# Nanobody variants against a minor tail protein

The starting design was a 121-residue nanobody that sat against a helix and a neighbouring strand of a minor tail protein, whose sequence here may represent a single domain.

Target: MFHPKREVYYTIDAFDLNELVEGEFGFAWDFVAAEECSNDSAHVIHPDSSGLSEDDEIQYVPARTIIGELVKREILPSGKYLVEVCW

Starting nanobody: QVQLQESGGGLVQAGGSLRLSCAASGRSFSLYDMGWFRQAPGKEREFVAAISFSGRRTNYADSVKGRFTISRDNAKNTVYLQMNSLKPEDTAVYYCAAESIVRDPDSYDYWGQGTQVTVSS

Here is the predicted structure of the unmutated complex.
């Protein structure tokens, strides 16, 4: 009867996310490589609050941490993300 | 919240060139993917070209590849469509469109009102 609170899913294309990461952090990062996924797919990402470490190998940082850092920096809104790999 | 205004349309002879502009107003333009679409009389609106928010990626309909070039100037909040080697079949109303790179369920695309391009034989 009472509807649950609507969860906010934001959608972003993986290639736009790659470009945003490079523009904001100055390093190349690739969603498809980091998540070991195929093209023609969509992935629900729950951003975490770990933050980027100076010791992280950037190419291996998971998408949840990357998006979490973008949220922390207020570049992206807080919420769950559906990342679409374009087809 | 985003308003798009196309300009640069007109009448041109086949083989000629035109440059369309799309001026955006409102919030930051830099986080929007931009595109051009067209609609000829009696036909459905069709995709022409798109450019990513950073300008690094572009995509074109097969019918315009090699003849049309999309570009953007984020400092001027403007997207351009350079149209070369125009053909009568390019005759249409051309629309600019904007899509935020971050979308929620309530997001929708923004569209301009269109500019007429007429290519005479």
């Amino acid at each position: 009867m009472f509807h649950p609170k609507r969860e906010v899913y934001y959608t972003i294309d993986a290639f736009d996310l790659n470009e945003l990461v490079e523009g904001e952090f100055g390093f190349a990062w690739d969603f498809v490589a980091a998540e070991e996924c195929s093209n023609d797919s969509a992935h629900v990402i729950h951003p975490d609050s770990s933050g980027l470490s100076e010791d992280d190998e950037i190419q291996y940082v998971p998408a949840r941490t990357i998006i979490g850092e973008l949220v922390k920096r207020e570049i992206l809104p807080s919420g769950k993300y559906l990342v679409e790999v374009c087809w | 919240q985003v308003q798009l205004q196309e300009s640069g349309g007109g009448l041109v002879q086949a083989g000629g060139s035109l440059r369309l502009s799309c001026a955006a107003s409102g919030r930051s333009f830099s986080l929007y993917d931009m595109g051009w679409f067209r609609q000829a009389p009696g036909k459905e609106r069709e995709f022409v070209a798109a450019i990513s928010f950073s300008g690094r990626r572009t995509n074109y309909a097969d019918s315009v590849k090699g003849r049309f070039t999309i570009s953007r100037d984020n400092a001027k909040n403007t997207v351009y469509l350079q149209m070369n080697s125009l053909k009568p079949e390019d005759t249409a109303v051309y629309y600019c469109a904007a899509e935020s790179i971050v979308r929620d369920p309530d997001s929708y695309d923004y569209w301009g009102q269109g500019t007429q391009v007429t290519v005479s034989s």

Numbering is sequential along each chain, with no antibody scheme applied. CDR2 faced the target's acidic helix. Binder F53 lay against target D16, E19 and L20, while binder S52, S54, R56 and R57 formed hydrogen bonds or salt bridges with target D16, E19 and E22. In CDR3, I101 touched target D16, V102 met target Y10 and P77, R103 paired its backbone with target T11, and D104 rested on target Y10. D33 in CDR1 lay near the like-charged target D16.

All structures and effects on binding were computational judgements of modelled interfaces, not measurements. Each variant was built on the baseline, meaning the best design so far, and compared with it. Every change was to the binder.

## F53A/I101G

Were the binder to take on F53A/I101G, the predicted result would be a large loss of binding. No reliable placement on the target emerged. Both changes stripped hydrophobic bulk from residues touching the helix, which probably mattered, though their shares could not be separated.

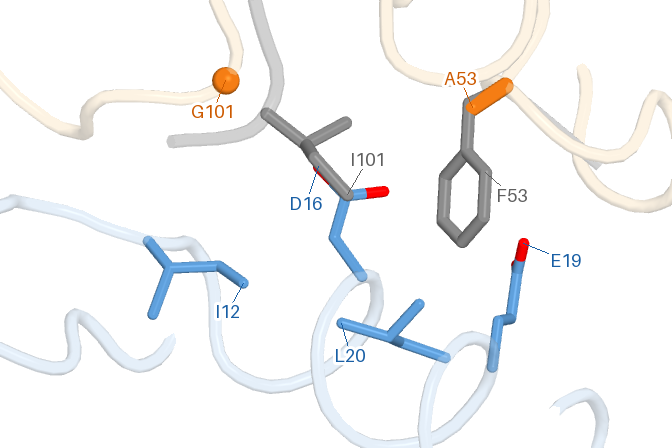
I101G and F53A, laid onto the earlier design's pose near target I12, D16, E19 and L20, with old side chains gray, new ones orange and target residues blue. Here and below, any dashes link polar atoms that lie close in one sampled model; the text counts only contacts that most of the models share.

## F53L/R103N

Carrying F53L/R103N, the binder was predicted to bind far worse than the baseline. Leucine replaced the flat ring against the helix, and asparagine replaced the long cation beside target T11. The pose was too uncertain to read contacts from.

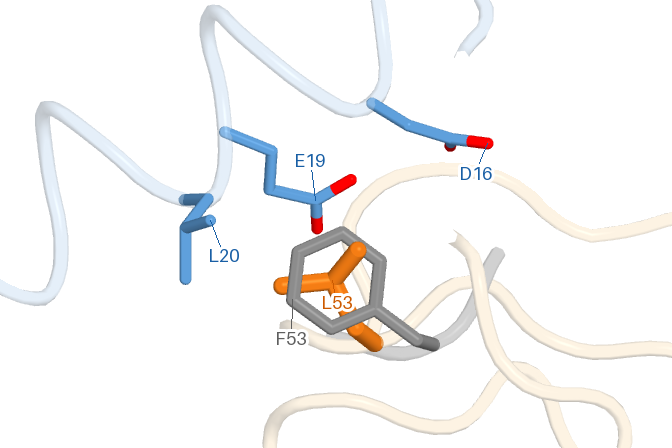
F53L with target D16, E19 and L20.

## I101V

The I101V variant gave roughly unchanged predicted affinity and was not adopted. Valine kept the contact with target D16 and also touched I12. Like isoleucine, it is hydrophobic and β-branched, which may explain why it was tolerated.

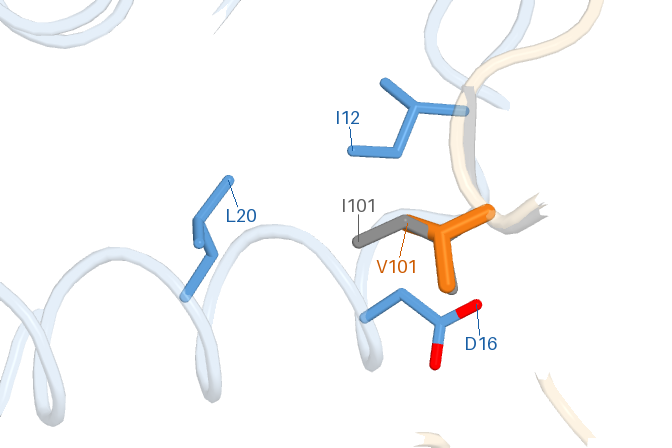
I101V with target I12, D16 and L20.

## I101P

As a variant of the baseline, I101P was a much weaker binder in the prediction. The contact with target D16 gave way to an uncertain pose. Proline restricts the backbone and lacks an amide hydrogen, so it may have distorted CDR3.

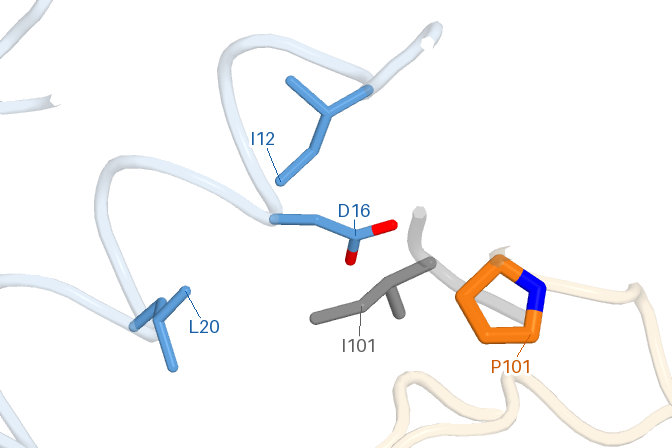
I101P laid onto the earlier design's pose, with target I12, D16 and L20.

## D104N

One would expect D104N to bind the target more tightly, and it became the baseline. Asparagine rested on target Y10 just as aspartate had. Removing a negative charge near an acidic target, while keeping the shape, was a plausible reason for the gain.

In this baseline's model, binder I101 also touched target I12, R57 touched target F15, and R103 formed a salt bridge with target E84.

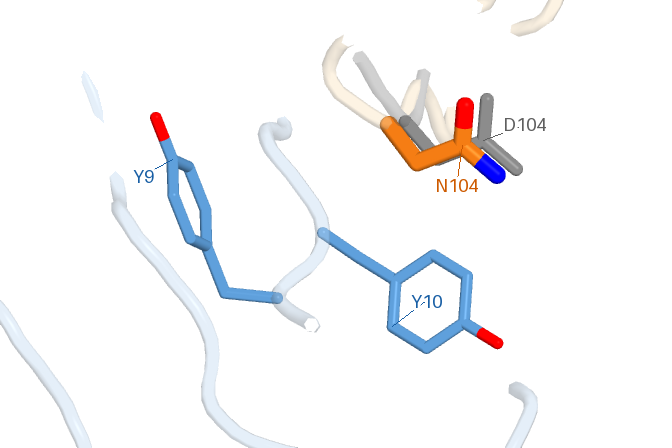
D104N with target Y9 and Y10.

## F53L/I101V

With F53L/I101V, the predicted result was a loss of binding. Leucine kept target D16 and E19 but lost L20, which binder L31 now touched, and valine kept target D16 but lost I12. Since I101V alone had been neutral on the starting design, the lost ring was the likelier cause.

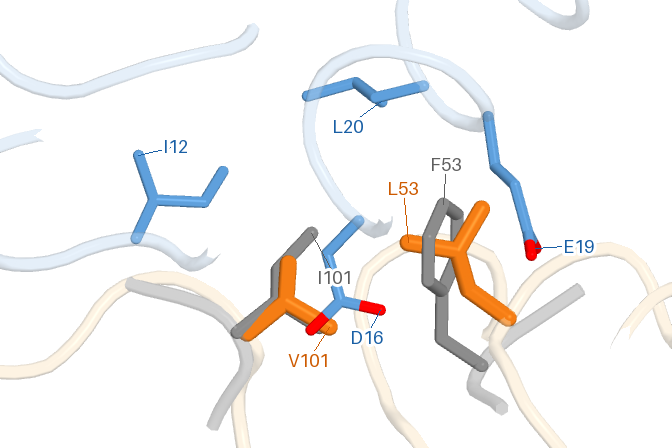
F53L and I101V with target I12, D16, E19 and L20.

## I101M

Carrying I101M, the binder was computed to bind far worse. Methionine kept target D16 but traded I12 for L20, and binder R56 lost its close fit against target E22. A long, flexible chain seemed a poor substitute for a compact, branched one.

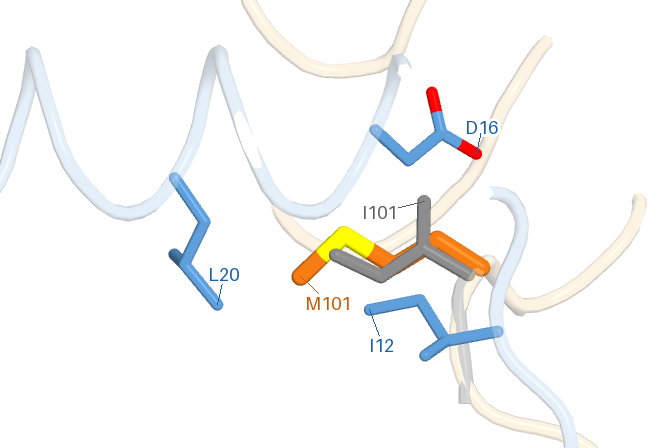
I101M with target I12, D16 and L20.

## S54K/R103T

S54K/R103T led to a large drop in predicted affinity. Lysine reached target E19 and G23, but a backbone hydrogen bond to E19 replaced serine's side-chain one, and no salt bridge formed. Threonine kept the backbone pairing with target T11 but lost the bridge to E84. Either change could have been responsible.

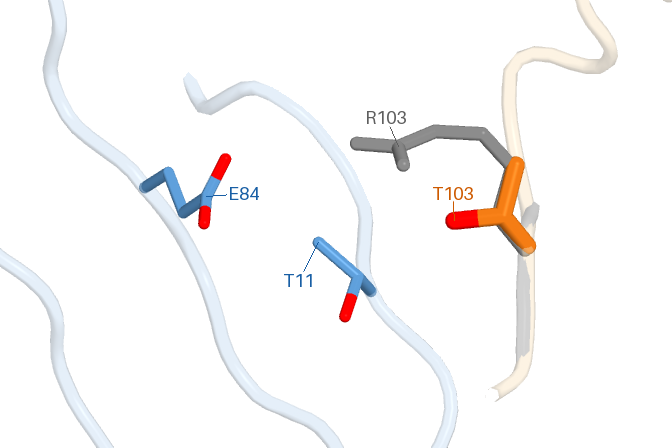
R103T with target T11 and E84.

## F53H

F53H was a much weaker predicted binder than the baseline. Histidine still touched target D16, E19 and L20, and even added a hydrogen bond to the D16 backbone, so the contacts did not explain the loss. A smaller, more polar ring may have covered this part of the helix less favorably.

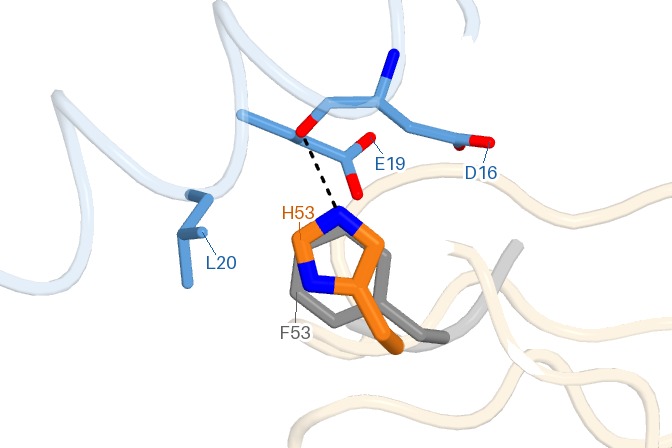
F53H with target D16, E19 and L20.

## R56Y/R103H

One would expect R56Y/R103H to bind far more weakly. Tyrosine lay against target E19 and gave up the salt bridge with E22. Histidine stayed paired with target T11 and leaned against it, but lost the bridge to E84. Removing two cations likely weakened attraction to the acidic surface.

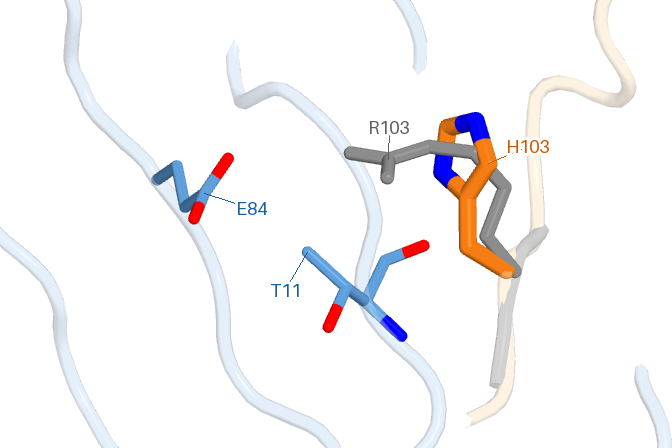
R103H with target T11 and E84.

## R56V/V102L

Were the binder to adopt R56V/V102L, a large loss of binding would be expected. Valine at 56 touched target E19 but could not bridge to E22. Leucine at 102 kept target P77 and reached I12 and L76, yet both it and binder N104 lost target Y10. The new hydrophobic contacts apparently did not compensate.

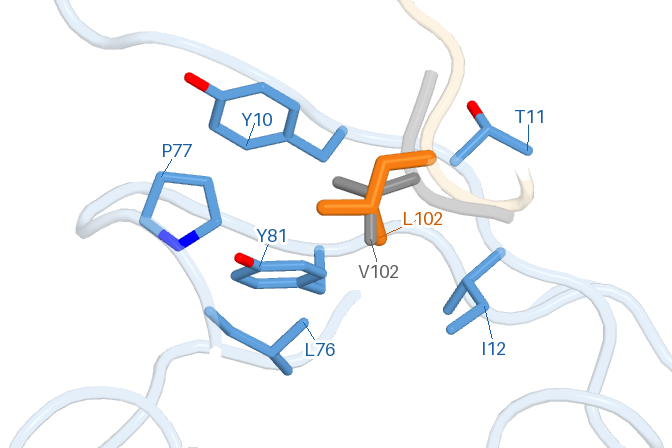
V102L with target Y10, T11, I12, L76, P77 and Y81.

## F53M/R103H

Carrying F53M/R103H, the binder fared far worse in predicted binding and could not be placed reliably. The variant gave up both the ring against target L20 and the arginine that had reached target E84, leaving the blame unresolved.

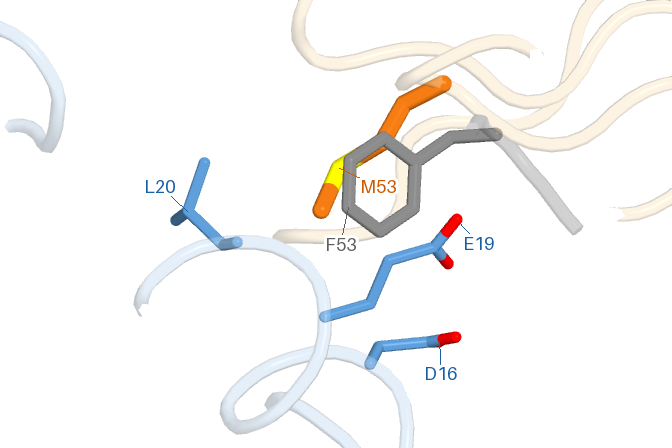
F53M with target D16, E19 and L20.

## R103N

R103N alone brought a large loss of predicted affinity. The backbone bond to target T11 survived, but the salt bridge with E84 disappeared, and binder R57 no longer lay against target F15 and E19. This suggested that the arginine side chain mattered beyond the backbone pairing, perhaps through charge or by positioning the loop.

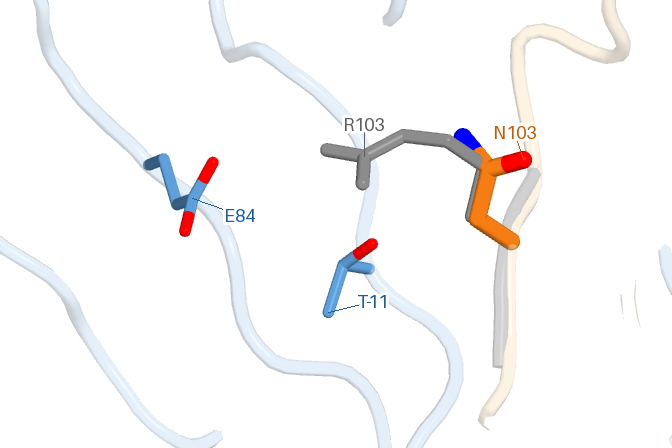
R103N with target T11 and E84.

## R57N

As a variant of the baseline, R57N was modelled as a weaker binder. Arginine had lain against target F15 and E19 and bridged to both D16 and E19. Asparagine made only a hydrogen bond to E19, presumably lacking the reach and charge to engage both acids.

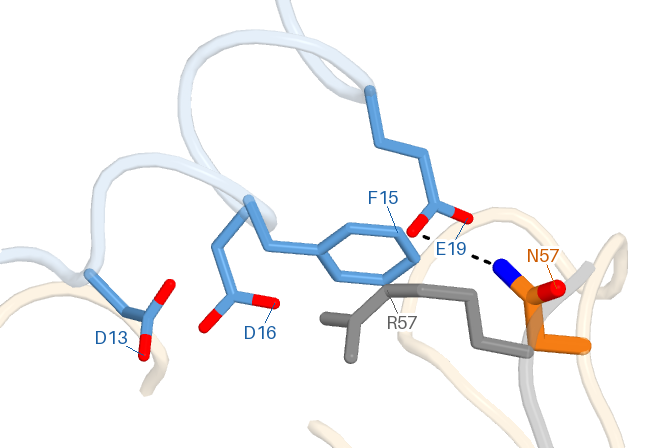
R57N with target D13, F15, D16 and E19.

## L31I/R103G

One would expect L31I/R103G to bind more weakly. In CDR1, isoleucine settled against target L20, where leucine had only grazed L20 and I75. Glycine kept and added to the hydrogen bonding with target T11 but lost E84, and binder S52 lost its bond to target E19. The setback was milder than with R103N, so the missing bridge alone probably did not set its size.

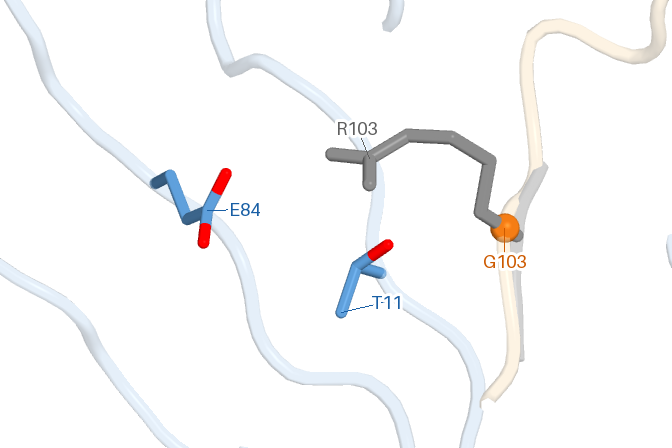
R103G with target T11 and E84.

## D33N/R56K

With D33N/R56K, the predicted result was an improvement in binding, and the pair joined D104N in the baseline. Asparagine replaced the like-charge encounter with target D16 by a hydrogen bond. Lysine kept the salt bridge with target E22 while lying against E19 instead of E22. Relief of repulsion was a plausible explanation, but neither change was tried alone.

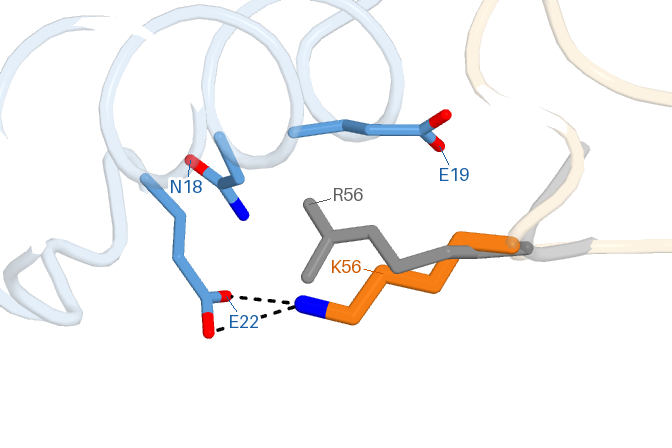
R56K with target N18, E19 and E22.

## S54T/N104Y

Carrying S54T/N104Y, the binder was predicted to bind worse than the baseline. Threonine kept a hydrogen bond to target E19 but lost serine's backbone bond and close fit there. Tyrosine, like asparagine, touched target Y10 and found no new partner. Either residue may have been too bulky.

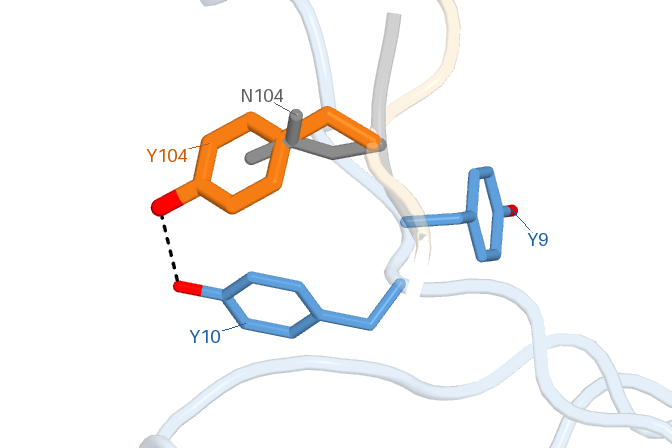
N104Y with target Y9 and Y10.

## I101K/R103K

I101K/R103K produced a large fall in predicted affinity, with no dependable pose. It placed a flexible cation where isoleucine had met target I12 and D16, and swapped the arginine beside target T11 for lysine. Extra positive charge was evidently not enough, even against this acidic surface.

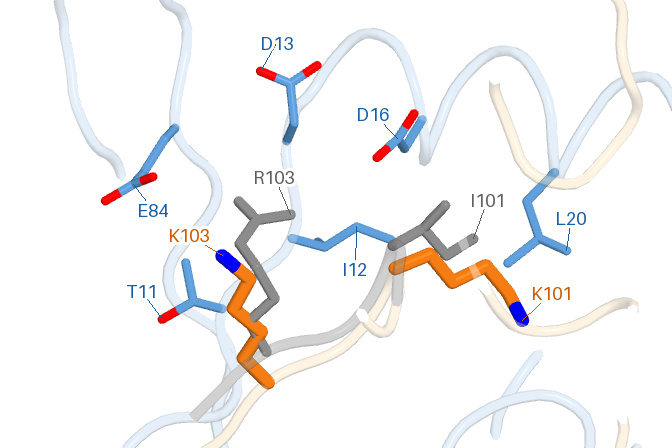
I101K and R103K with target T11, I12, D13, D16, L20 and E84.

## Final design

The best design carried D33N/R56K/D104N. Its predicted binding was far better than the starting design's, and the interface was modelled with moderate confidence.

Final nanobody: QVQLQESGGGLVQAGGSLRLSCAASGRSFSLYNMGWFRQAPGKEREFVAAISFSGKRTNYADSVKGRFTISRDNAKNTVYLQMNSLKPEDTAVYYCAAESIVRNPDSYDYWGQGTQVTVSS

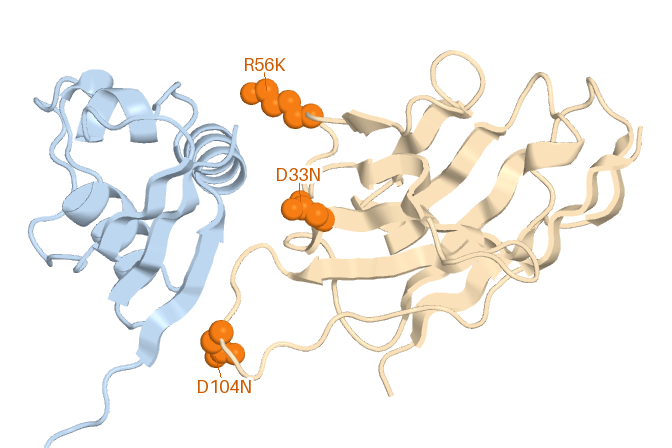
The final complex, with the target pale blue, the binder pale orange and side chains differing from the start as orange spheres.

## What the target wants from a binder

The predictions favored a hydrophobic core bordered by polar and positive groups. The core was binder F53, an aromatic ring across target D16, E19 and L20, together with a compact β-branched residue at 101 against target I12 and D16. Binder V102 covered target Y10 and P77, though it was never changed alone.

Along the helix, the favored design used small serines at 52 and 54 for target E19, a cation at 56 for E22, and arginine at 57 for D16 and E19. Beside the strand, R103 paired with target T11. Every variant replacing it did worse, although its bridge to target E84 was absent from the final model.

Neutral amides were favored over acids at 104 and, less certainly, at 33. The predictions argued against replacing the ring at 53, putting proline or methionine at 101, removing the interface cations, or assuming that extra contacts mean tighter binding.